The target is a coiled-coil domain-containing protein from Rhipicephalus.

Target sequence: MAEAASRESFAILCGMIEYVLTTSKLKLESSDYIPGGAFPEDESTRDALSQVLENTAFFGEIILRLPNIAHAVLNMNKAGAVVLNWAIGFSNSTELYDETTTKLINLVAQELGLVERDPNYHNPYAVKQAKSESPVPPTEPVPKKKKKKIQRGPRLSRAEL

Starting minibinder: QKFTAKEKKEFLKKYAFKSLNKIYIKAKNKLYALFYKKKNKNEDDDEEEEEEEEHEEFYEIFEETYERYMKREKKIDKLFEKYEKEEQ

In silico complex, binder last:
């Protein structure tokens, strides 16, 4: 049950995604682009379209991998939830996603309750969280000592040089 | 009027990977700043170790997801072979 720091980190990412989606939405709305319509000619409009498509898919996968944290943070950030709902519907209407990403976004919409879940809905990305939710009584506030984990994150920073 | 396979390929090559890389770098830098801030209290202060482990766990998921998305670049040509067949 020690997810408070992961919630803080998710909220930071959520705020950055919200800003990018909100900014891109305003740009797209001030343009002539219609989802599913003619391909936009303006470079700024194309960039905004790319920002919505790629960041929605990326953030959506993280939501599926951390669904309990995502629900908690999005319940506390209604503006973020609203723009994400818009972004999911908008992105699907463009028809620019490949088959795999289209399925991913459908799972995100079902997870977040933006569409009615299939009765057989299953989130295959959440296997880790399902295992960590085993019925361990919360009578043991056990501190975990794994200093190596902290260093592993920074060392995987994609040092190109 | 719908995008052709050629238009989709040009769009993905020019814009999509640039867009994701920008958000990744910004998010990583912000998470690093949070991580270093907590590390600086580390000399005789044991209370922060549990939070550092939780940050590392999120960071691993974040990095793994980013890596999956960057590998899509290697699959673009195969994806567009499929789109071209569908249009022919």
């Amino acid at each position: 049950m020690a997810e408070a720091a992961s919630r803080e980190s998710f909220a930071i990412l959520c705020g950055m995604i919200e800003y990018v989606l909100t900014t891109s939405k305003l740009k797209l709305e001030s343009s002539d682009y219609i989802p599913g319509g003619a391909f936009p000619e303006d470079e700024s409009t194309r960039d905004a379209l790319s920002q919505v498509l790629e960041n929605t898919a990326f953030f959506g996968e993280i939501i599926l991998r951390l669904p309990n944290i995502a629900h908690a943070v999005l319940n506390m950030n209604k503006a973020g939830a609203v723009v994400l709902n818009w972004a999911i519907g908008f992105s699907n209407s463009t028809e620019l996603y490949d088959e795999t990403t289209t399925k991913l976004i459908n799972l995100v919409a079902q997870e977040l309750g933006l569409v009615e879940r299939d009765p057989n809905y299953h989130n295959p990305y959440a296997v880790k969280q399902a295992k960590s939710e085993s019925p361990v009584p919360p009578t043991e506030p056990v501190p975990k000592k794994k200093k190596k984990k902290i260093q592993r994150g920074p060392r995987l920073s994609r040092a190109e040089l | 009027q719908k995008f052709t396979a050629k238009e989709k390929k040009e769009f993905l090559k020019k814009y999509a990977f640039k867009s994701l890389n920008k958000i990744y770098i910004k998010a990583k830098n912000k998470l690093y700043a949070l991580f270093y801030k907590k590390k600086n209290k580390n000399e005789d202060d044991d209370e922060e170790e549990e939070e550092e482990e939780e940050h590392e766990e999120f960071y691993e998921i974040f990095e793994e997801t980013y890596e999956r998305y960057m590998k899509r670049e290697k699959k673009i040509d195969k994806l567009f072979e499929k789109y071209e067949k569908e249009e022919q």

All structures and binding changes described here are computed, and none has been checked by experiment.

## Variant 1: K28R/Y66L/R68E

In the starting design, the first template, K28 grazes target L156, Y66 grazes target F58, and R68 forms a salt bridge with target E61. Computed binding goes down sharply. No reliable pose emerges, so the loss cannot be traced to a particular contact or replacement.

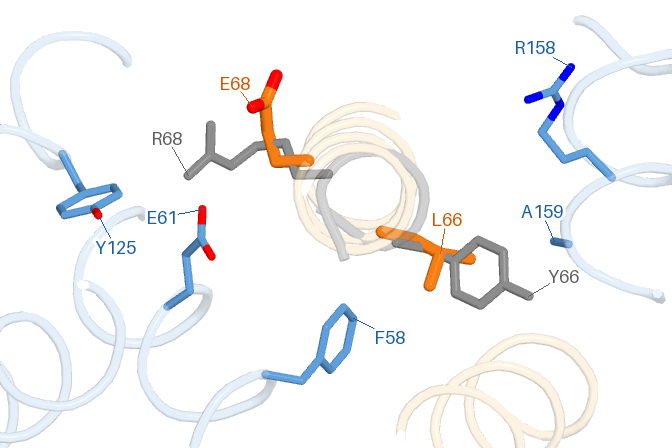
Binder R68E and Y66L near target F58 and E61, with old side chains in gray, new ones in orange and target residues in blue. In every panel, a dashed line is a polar contact in that particular model; the discussion ignores those that don't recur across predictions.

## Variant 2: E7D/F62S/Y69M

Binder E7 brushes target F39, while F62 rests on target L13 and F58. Y69 lies against target A57, F58 and E61, hydrogen-bonding to E61 and the A57 backbone. Computed binding goes down steeply, and the binder's placement is uncertain. Removing two rings around target F58 plausibly strips a hydrophobic patch of its cover, though no replacement is isolated.

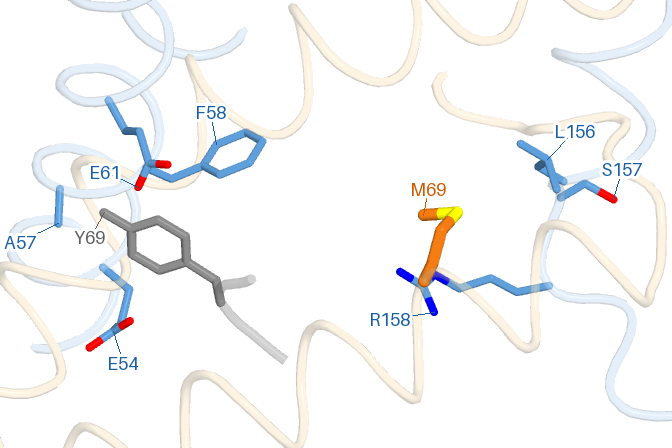
Binder Y69M, laid onto the template's pose, near target A57, F58 and E61.

## Variant 3: E7K/E54D/E63I

Binder E7 lightly touches target F39, and E63 has no lasting contact. Binder E54 meets target A2, E3 and A5, with hydrogen bonds involving the E3 backbone and S6. Computed binding goes down. K7 and I63 behave like their predecessors, but D54 keeps only A2, the pose moves, and binder F3 leaves target P40. Aspartate may be too short to hold the target's N-terminus.

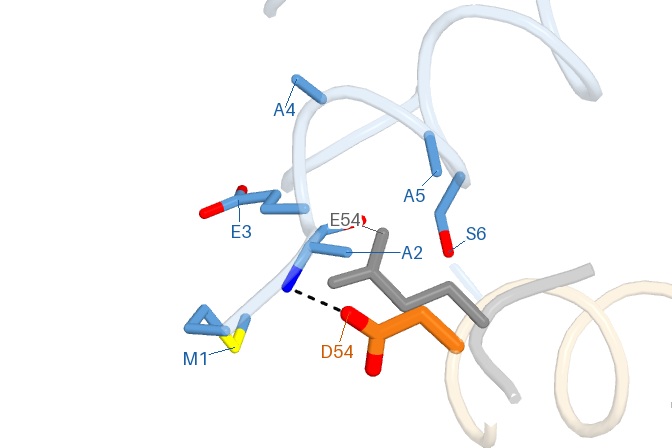
Binder E54D beside target residues M1 to S6.

## Variant 4: L79H

Binder L79, late in the second helix, makes no consistent contact with the target. With histidine there, computed binding is essentially unchanged. H79 reaches target D98, but this peripheral contact apparently adds little, and the replacement is not kept.

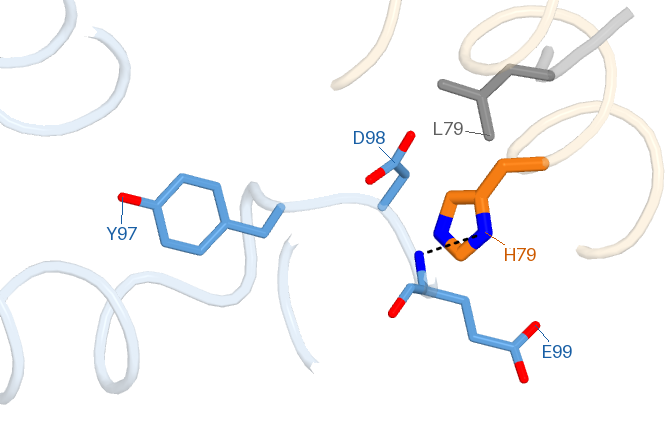
Binder L79H near target Y97, D98 and E99.

## Variant 5: S19D

Binder S19, in the first helix, lies against target Q51 and hydrogen-bonds to it and N55. This single replacement makes computed binding go down, leaving no dependable pose. A likely reason is that it pushes a negative charge against a target helix already bearing D47 and E54.

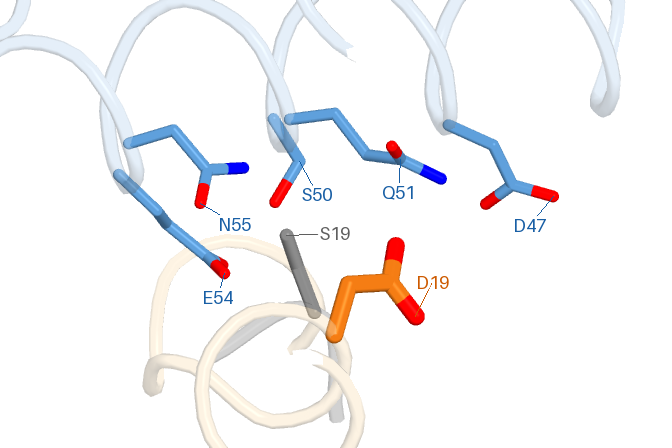
Binder S19D near target D47, S50, Q51, E54 and N55.

## Variant 6: F35W/E49L/E56A

None of these binder residues touches the target consistently. Computed binding stays about level, and the template stands. The new side chains also stay clear, which probably explains the indifference. Elsewhere, binder L31 gains target I12, and binder R72 switches its salt bridge from target E54 to D98.

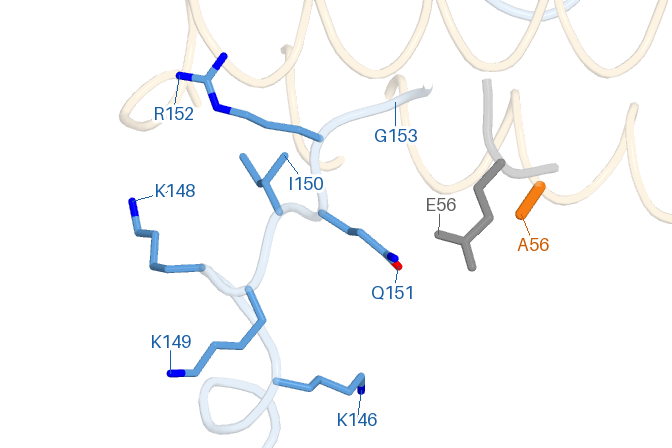
Binder E56A near the target's K146 to G153 stretch.

## Variant 7: E52I

Binder E52, in an acidic stretch of the second helix, has no stable target partner. Computed binding goes up, and this variant becomes the template. I52 has no stable partner either, so direct contacts do not explain the gain. Binder E51 now meets target A5, binder Y66 settles on target F58, and binder S19 exchanges its hydrogen bond to target N55 for one to S50.

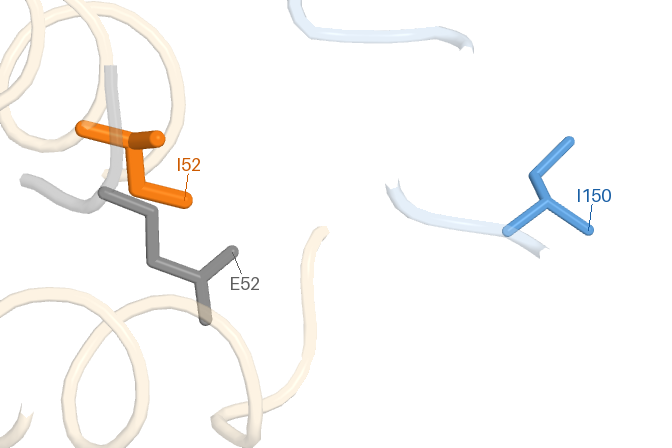
Binder E52I near target I150.

## Variant 8: E7Q

In the current template, binder E7 lies against target F39. Computed binding goes up with glutamine, which is carried forward. Q7 retains F39, while binder Y15 gains a hydrogen bond to target E43 and binder K26 loses target M16. Shedding a negative charge while keeping the side chain's length may suit this aromatic neighbor.

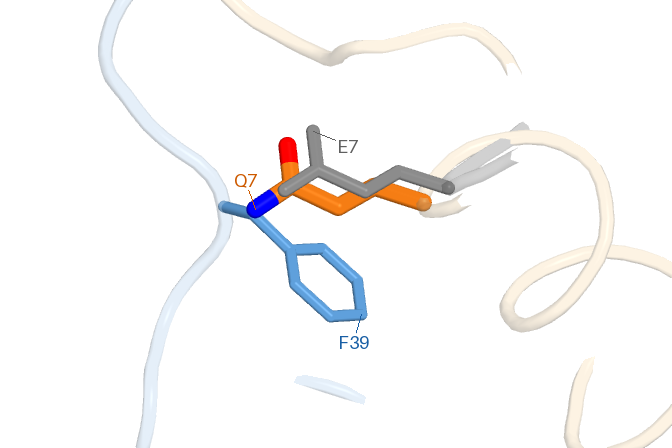
Binder E7Q beside target F39.

## Variant 9: E10K/L34I/E53L

Binder E10 touches target F39 and pairs with R46, L34 contacts target E8, and E53 has no regular partner. Here computed binding goes down by a large margin. K10 loses both contacts, I34 moves to target I12, L53 stays free, and the pose shifts. Reversing the charge beside target R46 is the likeliest cause, although the replacements are not tested separately.

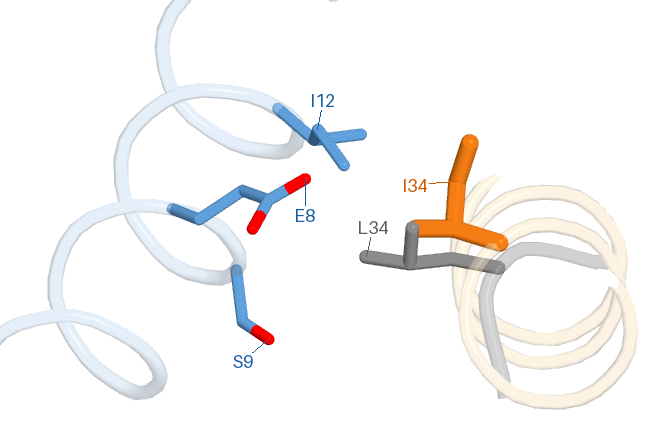
Binder L34I near target E8, S9 and I12.

## Variant 10: E49L

Binder E49 makes no sustained target contact. Computed binding hardly moves, so the template is retained. L49 also stays off the target, although the pose adjusts and binder K2 loses its packing on target E95. Turning an acid in this stretch hydrophobic is evidently not enough by itself.

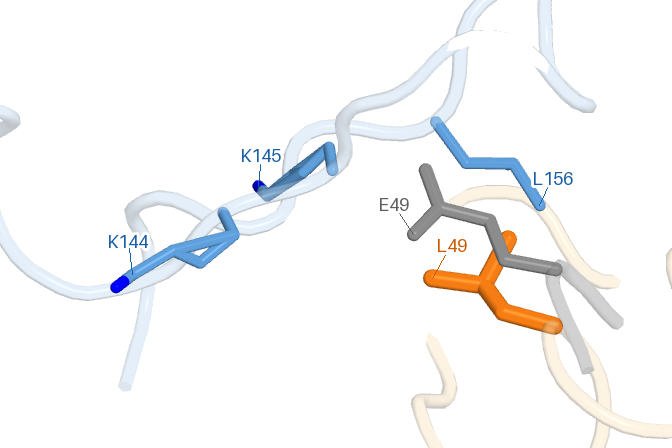
Binder E49L with target K144, K145 and L156.

## Variant 11: K2A/Y15R/L20R

Binder K2 touches target G36 and forms a salt bridge with E95. Y15 spans target E43, R46, D47 and S50, and L20 lies on target E54 and F58. Computed binding goes down heavily. In the shifted pose, A2 and R15 have no firm contacts, and R20 gives up F58 while forming a salt bridge with target E54. That charge pair probably cannot make up for the lost aromatic and hydrophobic packing.

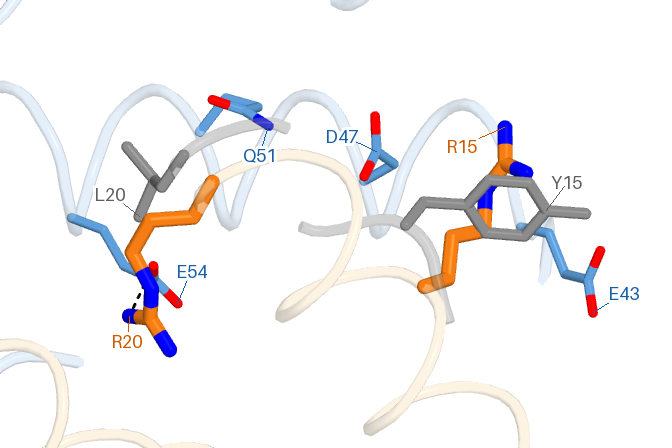
Binder Y15R and L20R near target E43, D47, Q51 and E54, with the old binder laid onto the new pose.

## Variant 12: I25E/E54Q/H55F

Binder I25 has no persistent contact. Binder E54 touches target A2 and E3 and hydrogen-bonds with A5 and S6, while H55 meets target A5 and hydrogen-bonds to S9. Computed binding goes up, and all three replacements enter the template.

Q54 adds a hydrogen bond to the target A4 backbone, F55 only skims A5 and S9, and E25 stays free. Binder K26 and A27 also gain target M16. Glutamine may help because it keeps glutamate's reach and can donate hydrogen bonds, but the credit belongs to the set.

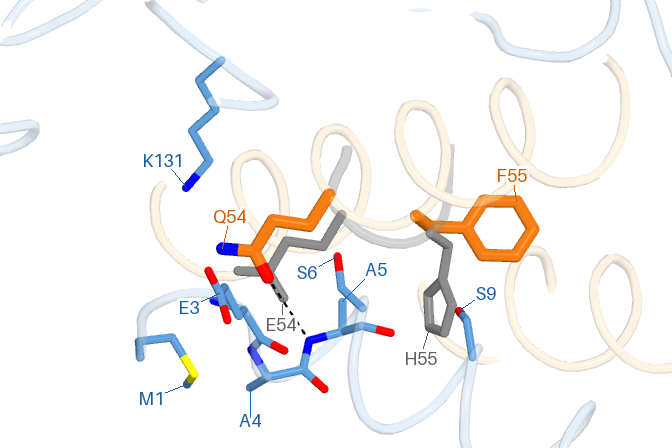
Binder E54Q and H55F near target E3, A4, A5, S6 and S9.

## Variant 13: F3Y/S19A/E53K

Binder F3 nestles among target A38, F39, P40, L49 and L96. S19 hydrogen-bonds to target S50 and touches Q51 and E54, while E53 is unengaged. For this combination, computed binding goes down. The pose shifts, Y3 keeps only F39 and L96, A19 touches S50 and Q51, and K53 remains free. The added hydroxyl may fit the largely nonpolar pocket poorly, though it is not isolated.

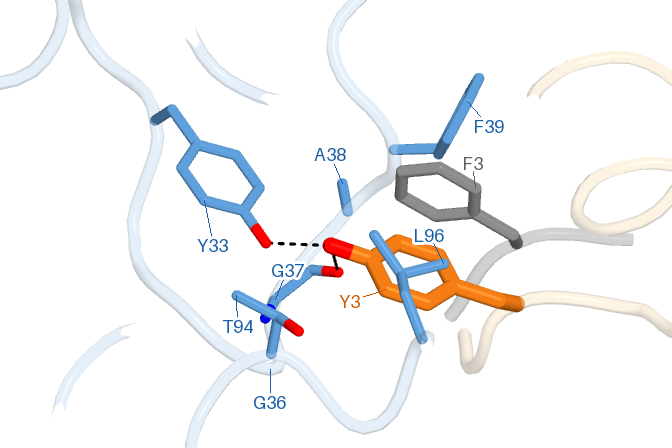
Binder F3Y near target A38, F39 and L96.

## Variant 14: S19A/E56L/Y69R

Binder S19 contacts target S50, Q51 and E54, E56 touches target I150, and Y69 covers target A57, F58 and E61. Computed binding goes up, making this the new template.

A19 fits against the same residues without serine's hydrogen bond, and L56 just brushes target G153. R69 trades the ring's contacts for a salt bridge with target E54 and a hydrogen bond to T101. Arginine plausibly suits this acidic surface, but its share of the gain is unknown. S19A appears compatible with the site, turning suspicion in variant 13 toward the other replacements.

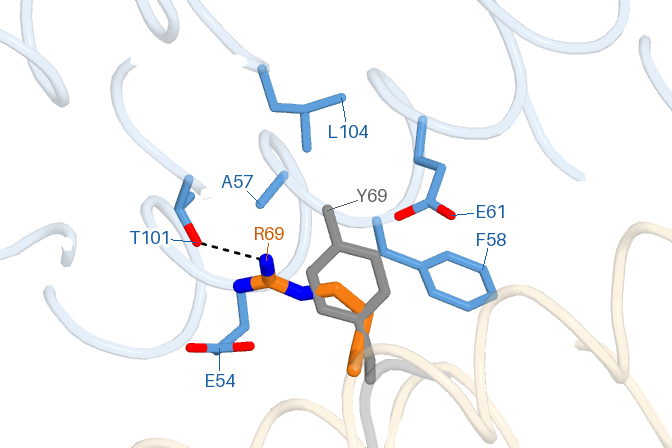
Binder Y69R near target E54, A57, F58, E61 and T101.

## Variant 15: F3Y/K38I/R72F

Binder F3 sits against target A38, F39, P40 and L96, while K38 and R72 form salt bridges with target E8 and E54, respectively. Computed binding goes down. Y3 hydrogen-bonds to the target T94 backbone but loses A38 and P40. I38 and F72 merely graze target A5 and D98. Losing both salt bridges probably contributes, as may the loosening of binder Y15 from target E43 and R46.

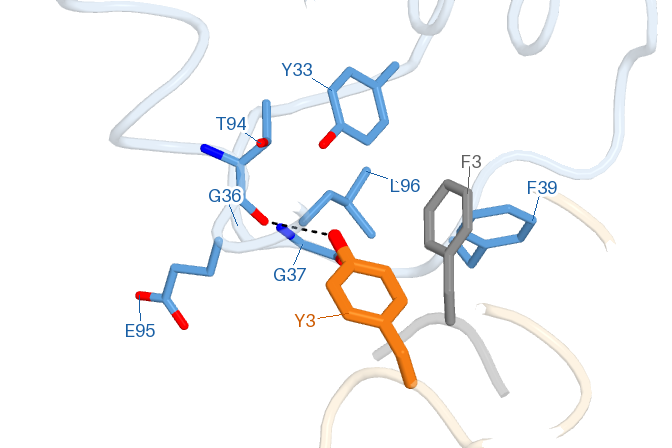
Binder F3Y near target F39, T94, E95 and L96.

## Variant 16: F3Y/K8Y/I52R

Binder F3 occupies the same pocket, K8 lies on target L96, and I52 barely reaches target R152. Computed binding holds roughly steady, and the template stays. In a shifted pose, Y3 again loses A38 and P40 but hydrogen-bonds to the target E95 backbone. Y8 keeps L96 and bonds to its backbone, while R52 finds no partner. The new bonds may offset the lost packing, so tyrosine at position 3 is not always costly.

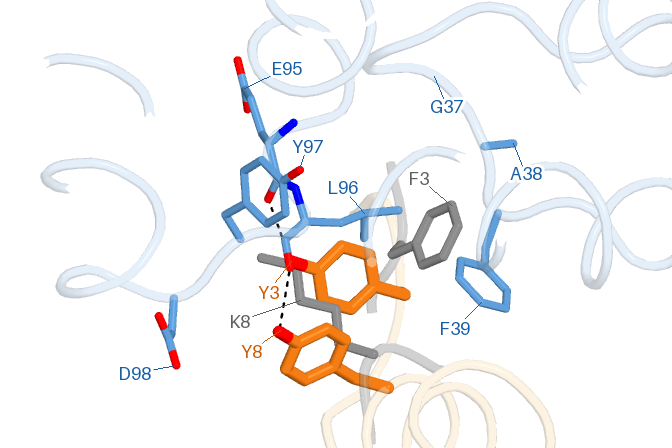
Binder F3Y and K8Y near target F39, E95 and L96.

## Variant 17: R68E

Binder R68 lies against target E61 and forms a salt bridge with it. Despite the charge reversal, computed binding is about the same, and the replacement is not adopted. E68 only skims target E61 and R65, so the bridge seems dispensable here. This points to K28R or Y66L in variant 1, although that template was different.

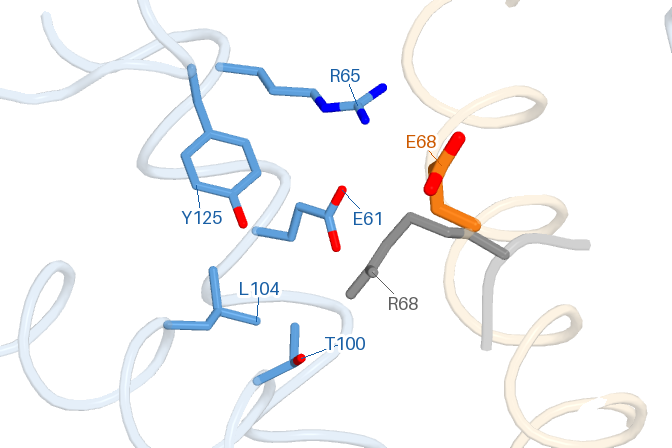
Binder R68E near target E61 and R65.

## Final design and target preferences

The best design is variant 14, carrying E7Q/S19A/I25E/E52I/E54Q/H55F/E56L/Y69R. Its computed binding is far above that of the start, and its interface is predicted with confidence.

Final sequence: QKFTAKQKKEFLKKYAFKALNKIYEKAKNKLYALFYKKKNKNEDDDEEEEEIEQFLEFYEIFEETYERRMKREKKIDKLFEKYEKEEQ

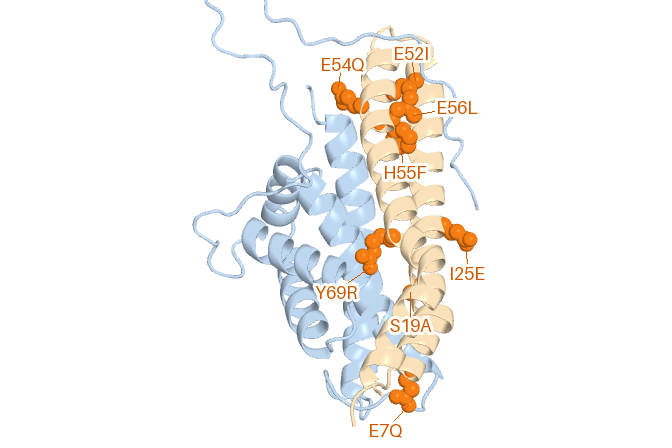
The final complex, with the target in pale blue, the binder in pale orange and the replaced side chains as orange spheres.

The predictions favor a hydrophobic core along both binder helices. Binder F3 and F11 flank target F39, Y15 spans target E43 to S50, and L20, I23, F62 and T65 surround target F58. Binder F58 covers target S6, S9, F10 and L66. Several of these are never varied, so their importance is inferred from contacts alone.

Around that core, the models favor glutamine at binder position 7, a small uncharged residue at 19, and a long polar side chain at 54 for the target's N-terminal backbone. They also favor complementary charges, with binder E10 facing target R46, K38 facing target E8, and R69 and R72 facing target E54. Binder positions 49, 68 and 79 look tolerant, and the benefit of I52 remains unexplained.

The clearest thing to avoid is aspartate at binder position 19. On the weaker evidence of combined replacements, the predictions also disfavor shortening residue 54, reversing the charge at 10, making 38 and 72 hydrophobic, and giving up the packing of Y15, L20 or F62.